The site on this cupin domain-containing protein from Novosphingobium posed a problem of mixed chemistry. Its strands and loops presented a phenylalanine ring and several prolines among threonines, charged side chains and exposed backbone groups, so a binder had to cover nonpolar surface while satisfying the polar groups beside it. The starting design was a helical minibinder of 87 residues.

Target sequence: MRAKHRFWLAALVAIATPAIAQEAPAPGLFMNQAGVEQTIALIASRIKPDQPVIFQPLVGLGTYRASLEYRQGVSGAATHEAEAEWVQVVEGSGTLVTGGRLETPQRTGPTNLTGHGIIGGSMRPITKGDMLIIPEGTPHWFSQINGRLILITMKLPRGAKPAP

Starting binder sequence: MISRSILEELARLIREYEAEGLLPPENAAKYLAIVEDLAQLPDDDDDDETVVYRFVNERFPPGDPGGGEAKQDLFDLFYEVRDRRRR

Predicted complex (target, then binder):
């Protein structure tokens, strides 16, 4: 009767590892609400405390992409010199600052700048269901995050502009 | 695994922008280091876009002054390379 402890035992964790398909597939032309919610849950399970923001495409067509922004803390301000940005709040609340000037601006790409924040500008509380467009070249900063703030965003190609 | 030719073009594009003064040397060096790390990833069934997002989201330096906003610049550069290759 006693030797059975040695047969242990060990059991067995059947490691069900992994398959490959733990990650979301590349974006297609359509995602339903359950897919959006699953993407949020996946990000939440993996995001580290020192990552204030995660970006994940949801649907896309070439250079057109609607992306999830999962924000759990304040990150930098940004300016996109070549594109406007559509934003919809899917979950949560926070504060958006637009306009003004970037604090400590740094170029991070050919048409993009970041800063530590915004000096001046217009402050707006935002909450689930809100949507807006940030014009080309307009500094923007999610300066306060209440727990987490989940956005869907799309960069909008440079459109026709008024003649100078 | 990401296509080696895409990674080579991405590195070339980063160096082009640096040479043109459109990307500071510090950022170019940071992005090239990430491209090098992408080249070392093991083979994988996922497509290039999925691999880039997973890796950049996981490994982009957390102490970056933009707090991770510059991840979007790497994604933009990746898409630009794909667009050029279709031409």
């Amino acid at each position: 009767m006693r030797a059975k402890h040695r047969f242990w035992l060990a059991a067995l964790v059947a490691i069900a590892t992994p398959a490959i398909a733990q990650e979301a597939p590349a974006p297609g032309l359509f995602m339903n609400q359950a897919g959006v919610e699953q993407t949020i849950a996946l990000i939440a399970s993996r995001i580290k405390p020192d990552q204030p923001v995660i970006f994940q495409p949801l649907v896309g067509l070439g250079t057109y992409r609607a992306s999830l922004e999962y924000r759990q803390g304040v990150s930098g301000a940004a300016t996109h010199e070549a594109e406007a940005e559509w934003v919809q709040v899917v979950e949560g609340s926070g504060t958006l600052v637009t306009g003004g000037r970037l604090e400590t601006p740094q170029r991070t790409g050919p048409t993009n700048l970041t800063g530590h924040g915004i000096i001046g500008g217009s402050m707006r509380p935002i909450t689930k269901g809100d949507m807006l467009i940030i014009p080309e070249g307009t500094p923007h900063w999610f300066s306060q995050i209440n727990g987490r703030l989940i956005l869907i965003t799309m960069k909008l190609p440079r459109g026709a502009k008024p003649a100078p | 695994m990401i296509s080696r030719s895409i990674l080579e073009e991405l590195a070339r594009l980063i160096r082009e922008y640096e040479a043109e003064g459109l990307l500071p040397p510090e950022n170019a060096a940071k992005y090239l280091a990430i491209v090098e790390d992408l080249a070392q990833l093991p083979d994988d069934d996922d497509d290039d876009e999925t691999v880039v997002y997973r890796f950049v989201n996981e490994r982009f330096p957390p102490g970056d002054p933009g707090g991770g906003e510059a991840k979007q610049d790497l994604f933009d550069l990746f898409y630009e390379v794909r667009d050029r290759r279709r031409r």

Nothing was assayed; all structures and effects on binding were a model's predictions.

The first variant put phenylalanine in place of the binder's Asn27, serine in place of Asp73 and tryptophan in place of Tyr79. Asn27 had grazed target Arg107 and Thr108, Asp73 had hydrogen-bonded to target Thr108 and Asn112, and Tyr79 had rested against target Arg65. Predicted binding was improved, and all three swaps were carried forward. Phe27 lay against target Gln106 and Thr108, Ser73 kept the hydrogen bonds and also engaged the Thr108 backbone, and Trp79 stayed on Arg65. Broader rings and a compact, neutral hydroxyl plausibly suited these strands, though no swap could be credited alone.

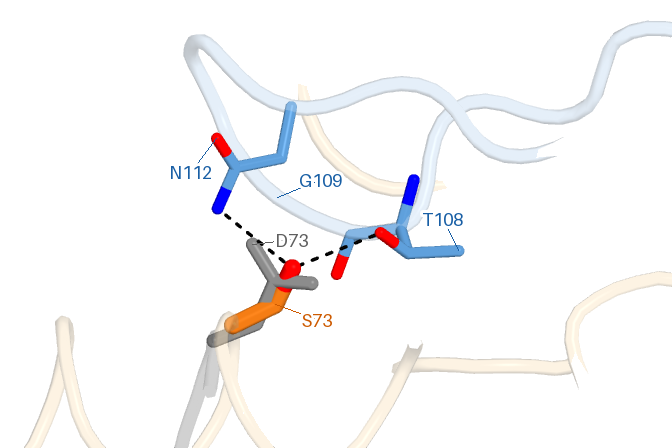
Serine in place of Asp73, near target Thr108, Gly109 and Asn112, with the old side chain gray, the new one orange and target residues blue. In every panel, a dashed line is a polar contact in that particular model; a bond that most other predictions lack is treated as absent in the text.

Asparagine in place of Gln72 shortened a helix 4 side chain that had touched target Phe55 and hydrogen-bonded to target Lys155. Predicted binding was essentially unchanged, and glutamine was retained. Asn72 kept only the Phe55 contact, but binder Asp76 formed a salt bridge with Lys155, perhaps compensating.

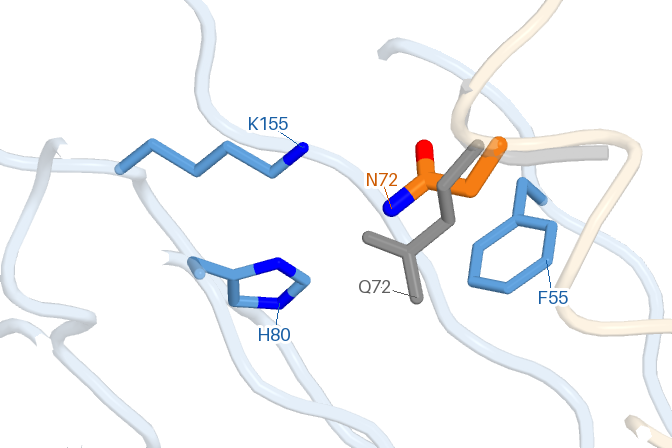
Asparagine in place of Gln72, near target Phe55, His80 and Lys155.

The next variant combined phenylalanine in place of Asp47, tyrosine in place of Glu69 and histidine in place of Asp76. Asp47, in a loop, had hydrogen-bonded to the backbone of target Ala26. On helix 4, Glu69 had made a salt bridge with target Arg71 and a hydrogen bond to target Ser75, while Asp76 had bonded to target Asn112. This was a far poorer predicted binder than the best design so far. It could not be placed reliably on the target, possibly because bulky rings could not reproduce the carboxylates' polar contacts.

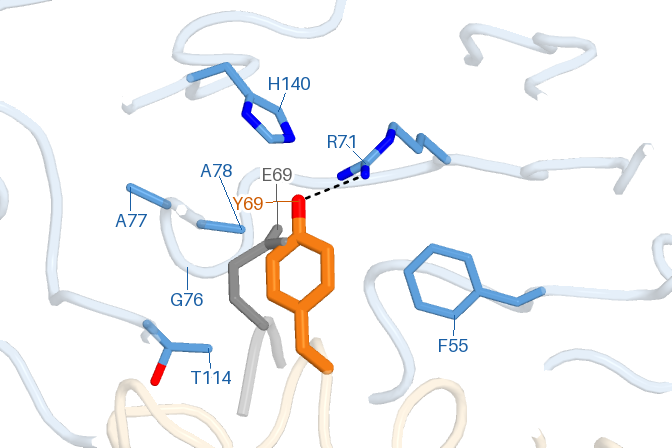
Tyrosine in place of Glu69, with target residues including Arg71, Gly76 and Ala78.

Tryptophan in place of Tyr53 came with aspartate in place of Glu69 and methionine in place of Phe75. Tyr53, on helix 3, had covered target Phe55, Gln56 and Pro57, Glu69 had paired with target Arg71, and Phe75 had also met Phe55. Predicted binding was greatly reduced. Trp53 missed Gln56, Asp69 bonded to the backbone of target Ala78 instead of reaching Arg71, and Met75 made no lasting contact. Both the shorter acid and the lost ring may have mattered.

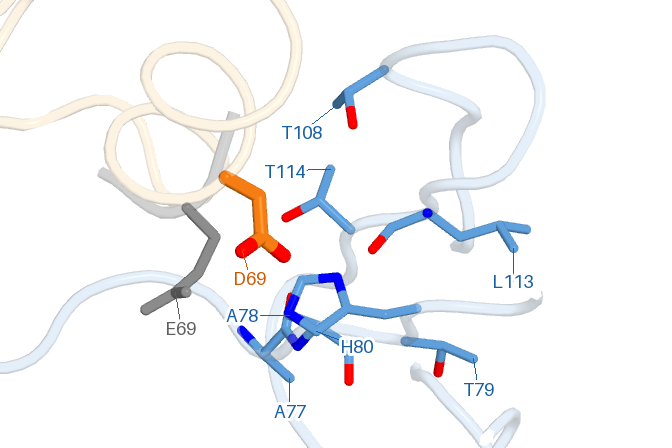
Aspartate in place of Glu69, with target residues including Ala77, Ala78 and Thr114.

Another variant carried histidine in place of Phe27, lysine in place of Tyr31 and tryptophan in place of Phe75. The two helix 2 rings had lain on target Thr108, with Tyr31 also bonding to its backbone, and Phe75 had contacted target Phe55. The result was a much poorer predicted binder. No dependable arrangement emerged, so lost nonpolar cover on Thr108 and crowding at Phe55 remained conjectures.

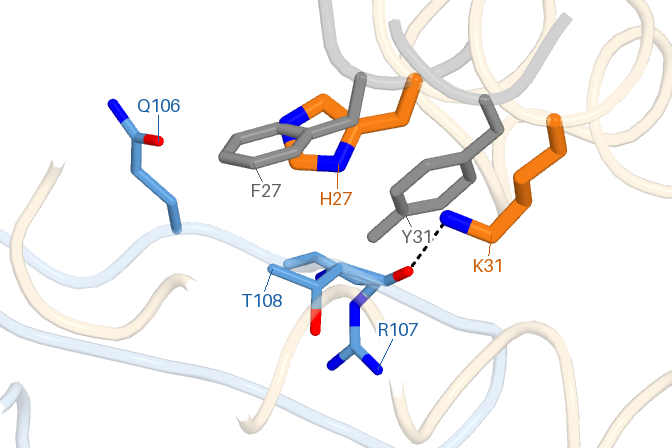
Histidine in place of Phe27 and lysine in place of Tyr31, near target Gln106, Arg107 and Thr108.

Alanine in place of Glu26, which had skimmed target Gln106, was joined by phenylalanine in place of Tyr31 and glycine in place of Asp76, the hydrogen-bond partners of target Thr108 and Asn112 respectively. Predicted binding was sharply reduced. Phe31 only brushed Thr108, and neither Ala26 nor Gly76 held a contact. The missing hydrogen bonds could have been responsible, as could glycine's tendency to loosen a helix.

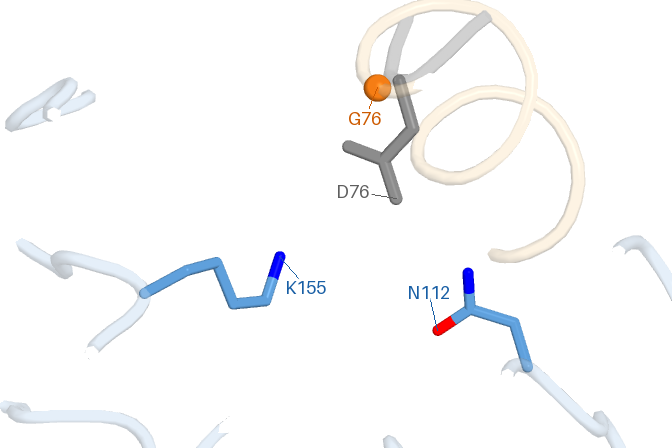
Glycine in place of Asp76, near target Asn112 and Lys155.

Valine in place of Lys71 altered a helix 4 residue that had bonded to the backbone of target Val53 and lain along target Phe55. This swap alone gave a far poorer predicted binder. Val71 had no stable contact, the binder shifted, and its Tyr53 left Phe55. Lysine probably supplied both a long nonpolar stem and a terminal hydrogen-bond donor, which valine lacks.

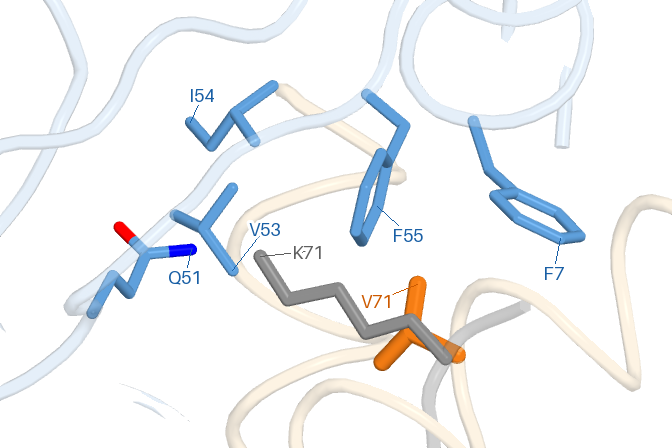
Valine in place of Lys71, with target residues including Val53, Ile54 and Phe55.

Helix 3 then received lysine in place of Thr50, leucine in place of Tyr53 and lysine in place of Glu58. Tyr53 had spanned target Phe55 to Pro57, whereas Thr50 had scarcely reached target Ala24 and Pro25, and Glu58 had just met target Lys48 and Gln51. Predicted binding was greatly reduced. The binder's placement was too uncertain to assign contacts, although losing the ring or adding positive charge near Lys48 might have contributed.

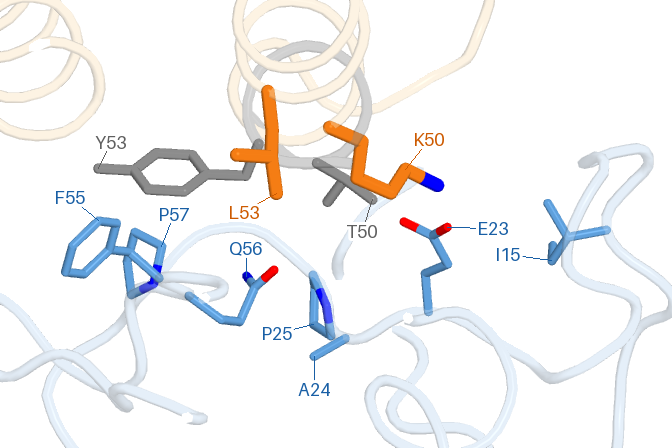
Leucine in place of Tyr53 and lysine in place of Thr50, with target residues including Pro25, Phe55 and Pro57.

Valine in place of Thr50 removed the hydroxyl from that marginal neighbor of target Ala24 and Pro25. Predicted binding stayed about the same, and the swap was not kept. Val50 settled against target Glu23 and Ala26, suggesting that extra contact at this edge was worth little.

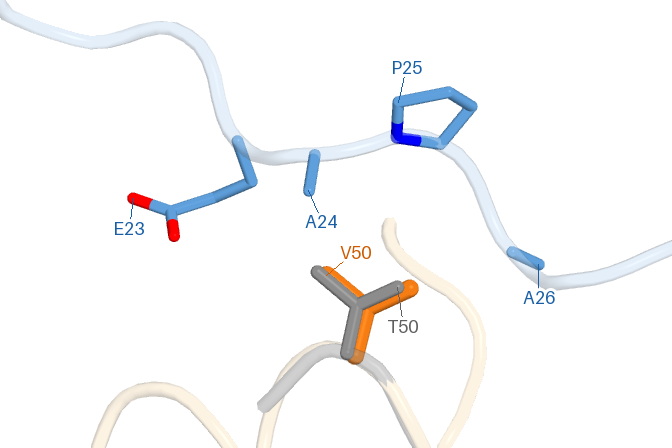
Valine in place of Thr50, near target Glu23, Ala24, Pro25 and Ala26.

Proline in place of Gly68 changed a residue near the start of helix 4 that had lightly touched target Val53, Phe55 and Ser75. The variant was a better predicted binder and became the best design so far. Pro68 fitted against target Pro52 and Ser75. In the preceding binder loop, Pro62 also reached Pro52, and the Gly66 backbone bonded to target Gln106. Proline is often well tolerated in a helix's first turn, where it may have added nonpolar surface while stiffening the backbone.

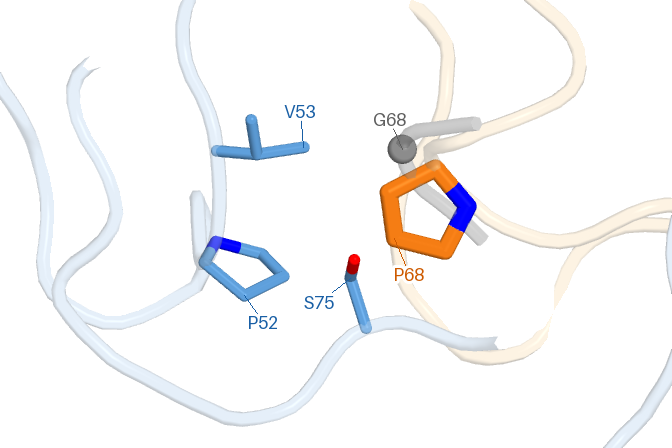
Proline in place of Gly68, near target Pro52, Val53 and Ser75.

On this background, valine in place of Phe75 removed the helix 4 ring that had met target Phe55. Predicted binding was strongly reduced. Val75 made no persistent contact, and binder Tyr53 lost its contact with target Gln56. Valine was probably too short to bridge the gap to Phe55.

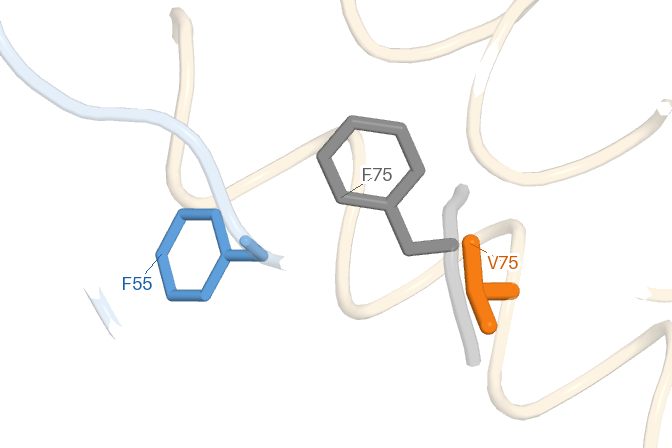
Valine in place of Phe75, near target Phe55.

Valine in place of Phe75 was also combined with aspartate in place of Pro24 and threonine in place of Ser73. Phe75 had touched target Phe55, the loop residue Pro24 had leaned on target Arg107, and Ser73 had bonded to target Thr108 and Asn112. This too was a much poorer predicted binder. Asp24 gained hydrogen bonds to the Arg107 backbone, but the binder moved, Thr73 kept only glancing contacts and Val75 was disengaged. Since Val75 had been damaging alone, the other swaps could not be judged.

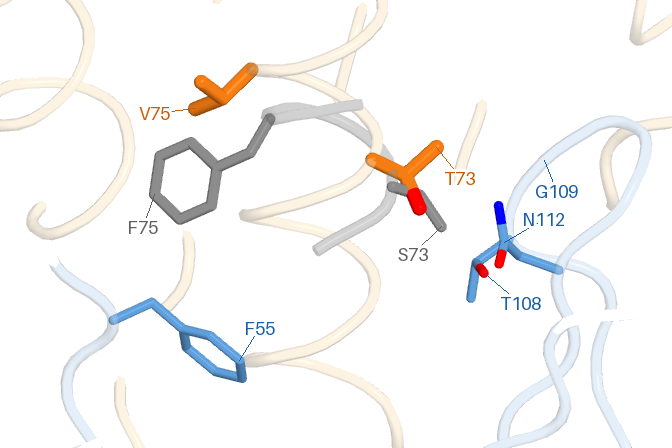
Threonine in place of Ser73 and valine in place of Phe75, near target Phe55, Thr108, Gly109 and Asn112.

Glutamine in place of Lys71 put a neutral amide where lysine had contacted target Phe55 and bonded to the backbone of target Val53. Predicted binding was reduced. Gln71 still touched Phe55, but the hydrogen bond disappeared and the binder shifted. That remaining contact may explain why glutamine cost less than valine had.

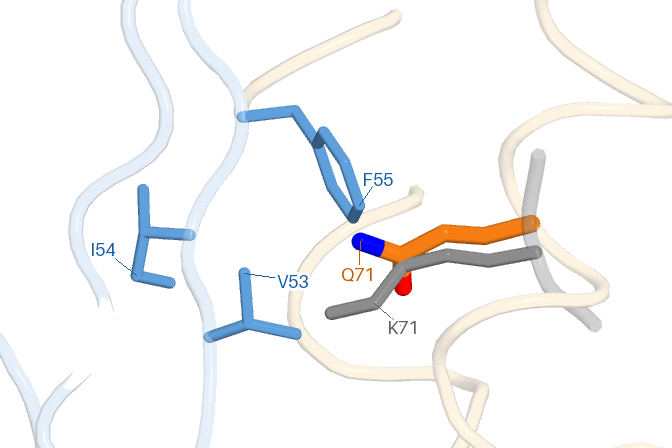
Glutamine in place of Lys71, near target Val53, Ile54 and Phe55.

Alanine in place of Pro68 and leucine in place of Trp79 then accompanied glutamine in place of Lys71. On the target, Pro68 had contacted Pro52 and Ser75, Trp79 had covered Pro27 and Arg65, and Lys71 had engaged Val53 and Phe55. A far poorer predicted binder resulted. In the displaced complex, Ala68 touched Phe55, Leu79 kept only Arg65 and Gln71 had no steady partner, so several losses probably compounded.

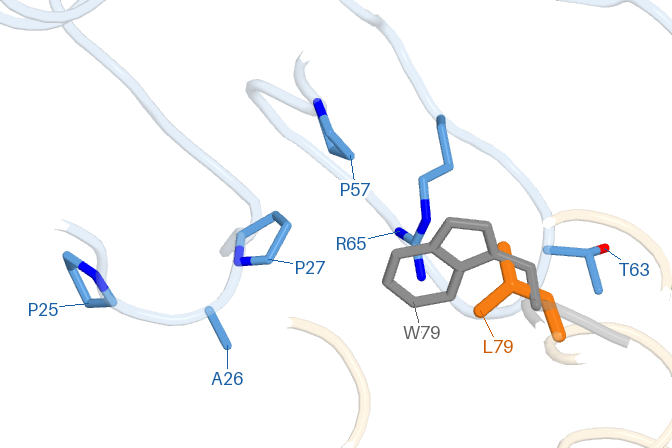
Leucine in place of Trp79, with target residues including Pro27, Thr63 and Arg65.

Histidine in place of Gly66 added a side chain to a loop residue whose backbone had bonded to target Gln106 and Thr114. Predicted binding was greatly reduced. His66 touched Gln106 and bonded to Thr114, but the binder shifted and its Phe27 lost contact with target Arg107. The loop may have needed glycine's small size or backbone freedom.

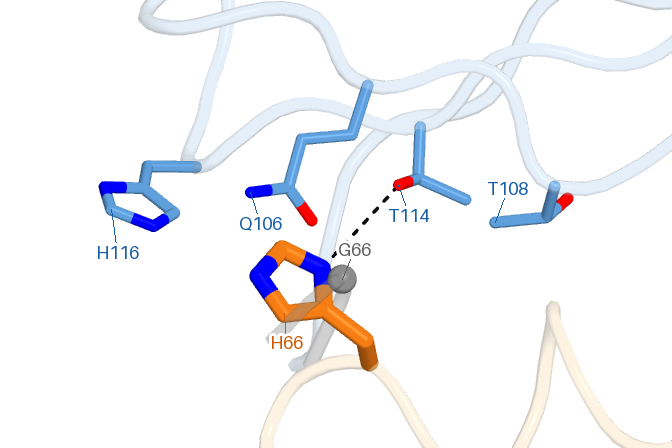
Histidine in place of Gly66, near target Gln106, Thr108, Thr114 and His116.

Phenylalanine in place of Tyr17 was combined with leucine in place of Glu69 and valine in place of Asp76. Tyr17, on helix 1, had rested on target Pro110, Glu69 had engaged target Arg71 and Ser75, and Asp76 had bonded to target Asn112. The variant was a much poorer predicted binder, with no trustworthy placement. Replacing both acids with side chains unable to form hydrogen bonds was a plausible cause, though not an isolated one.

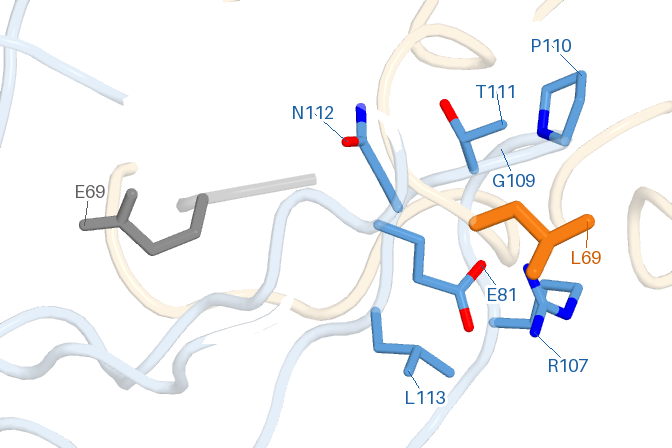
Leucine in place of Glu69, laid onto the earlier design's pose, with target residues including Arg107, Pro110 and Asn112.

The best design overall, a better predicted binder than the start with a confidently modelled interface, carried Phe27, Pro68, Ser73 and Trp79.

Final binder sequence: MISRSILEELARLIREYEAEGLLPPEFAAKYLAIVEDLAQLPDDDDDDETVVYRFVNERFPPGDPGGPEAKQSLFDLFWEVRDRRRR

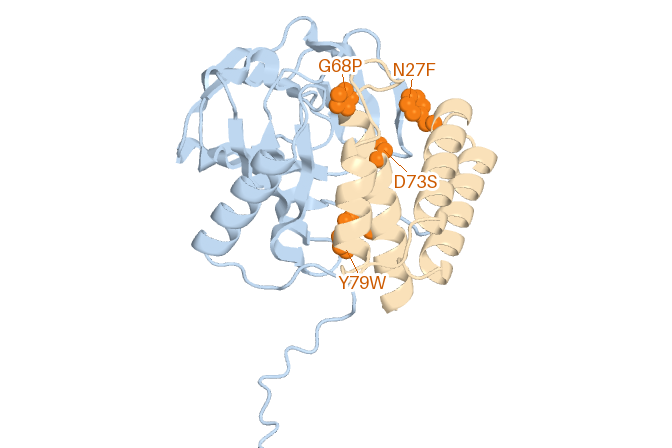
The whole final complex, with the target pale blue, the binder pale orange and side chains differing from the start as orange spheres.

Taken together, the predictions favored a binder that surrounded target Phe55 and hydrogen-bonded to the nearby backbone. Single swaps gave the firmest support, pointing to a phenyl ring at binder position 75, lysine's long donor at 71, proline at 68 and glycine at 66. Combined swaps suggested, less securely, tyrosine at 53 beside Phe55, aromatic residues at 27 and 31 with serine at 73 around target Thr108, tryptophan at 79 over target Arg65, glutamate at 69 for target Arg71 and aspartate at 76 for target Asn112. Binder positions 50 and 72 tolerated conservative swaps. The predictions disfavored shortening residues 71 or 75, adding bulk at 66, and combinations that replaced the acids at 69 and 76 with rings or nonpolar side chains.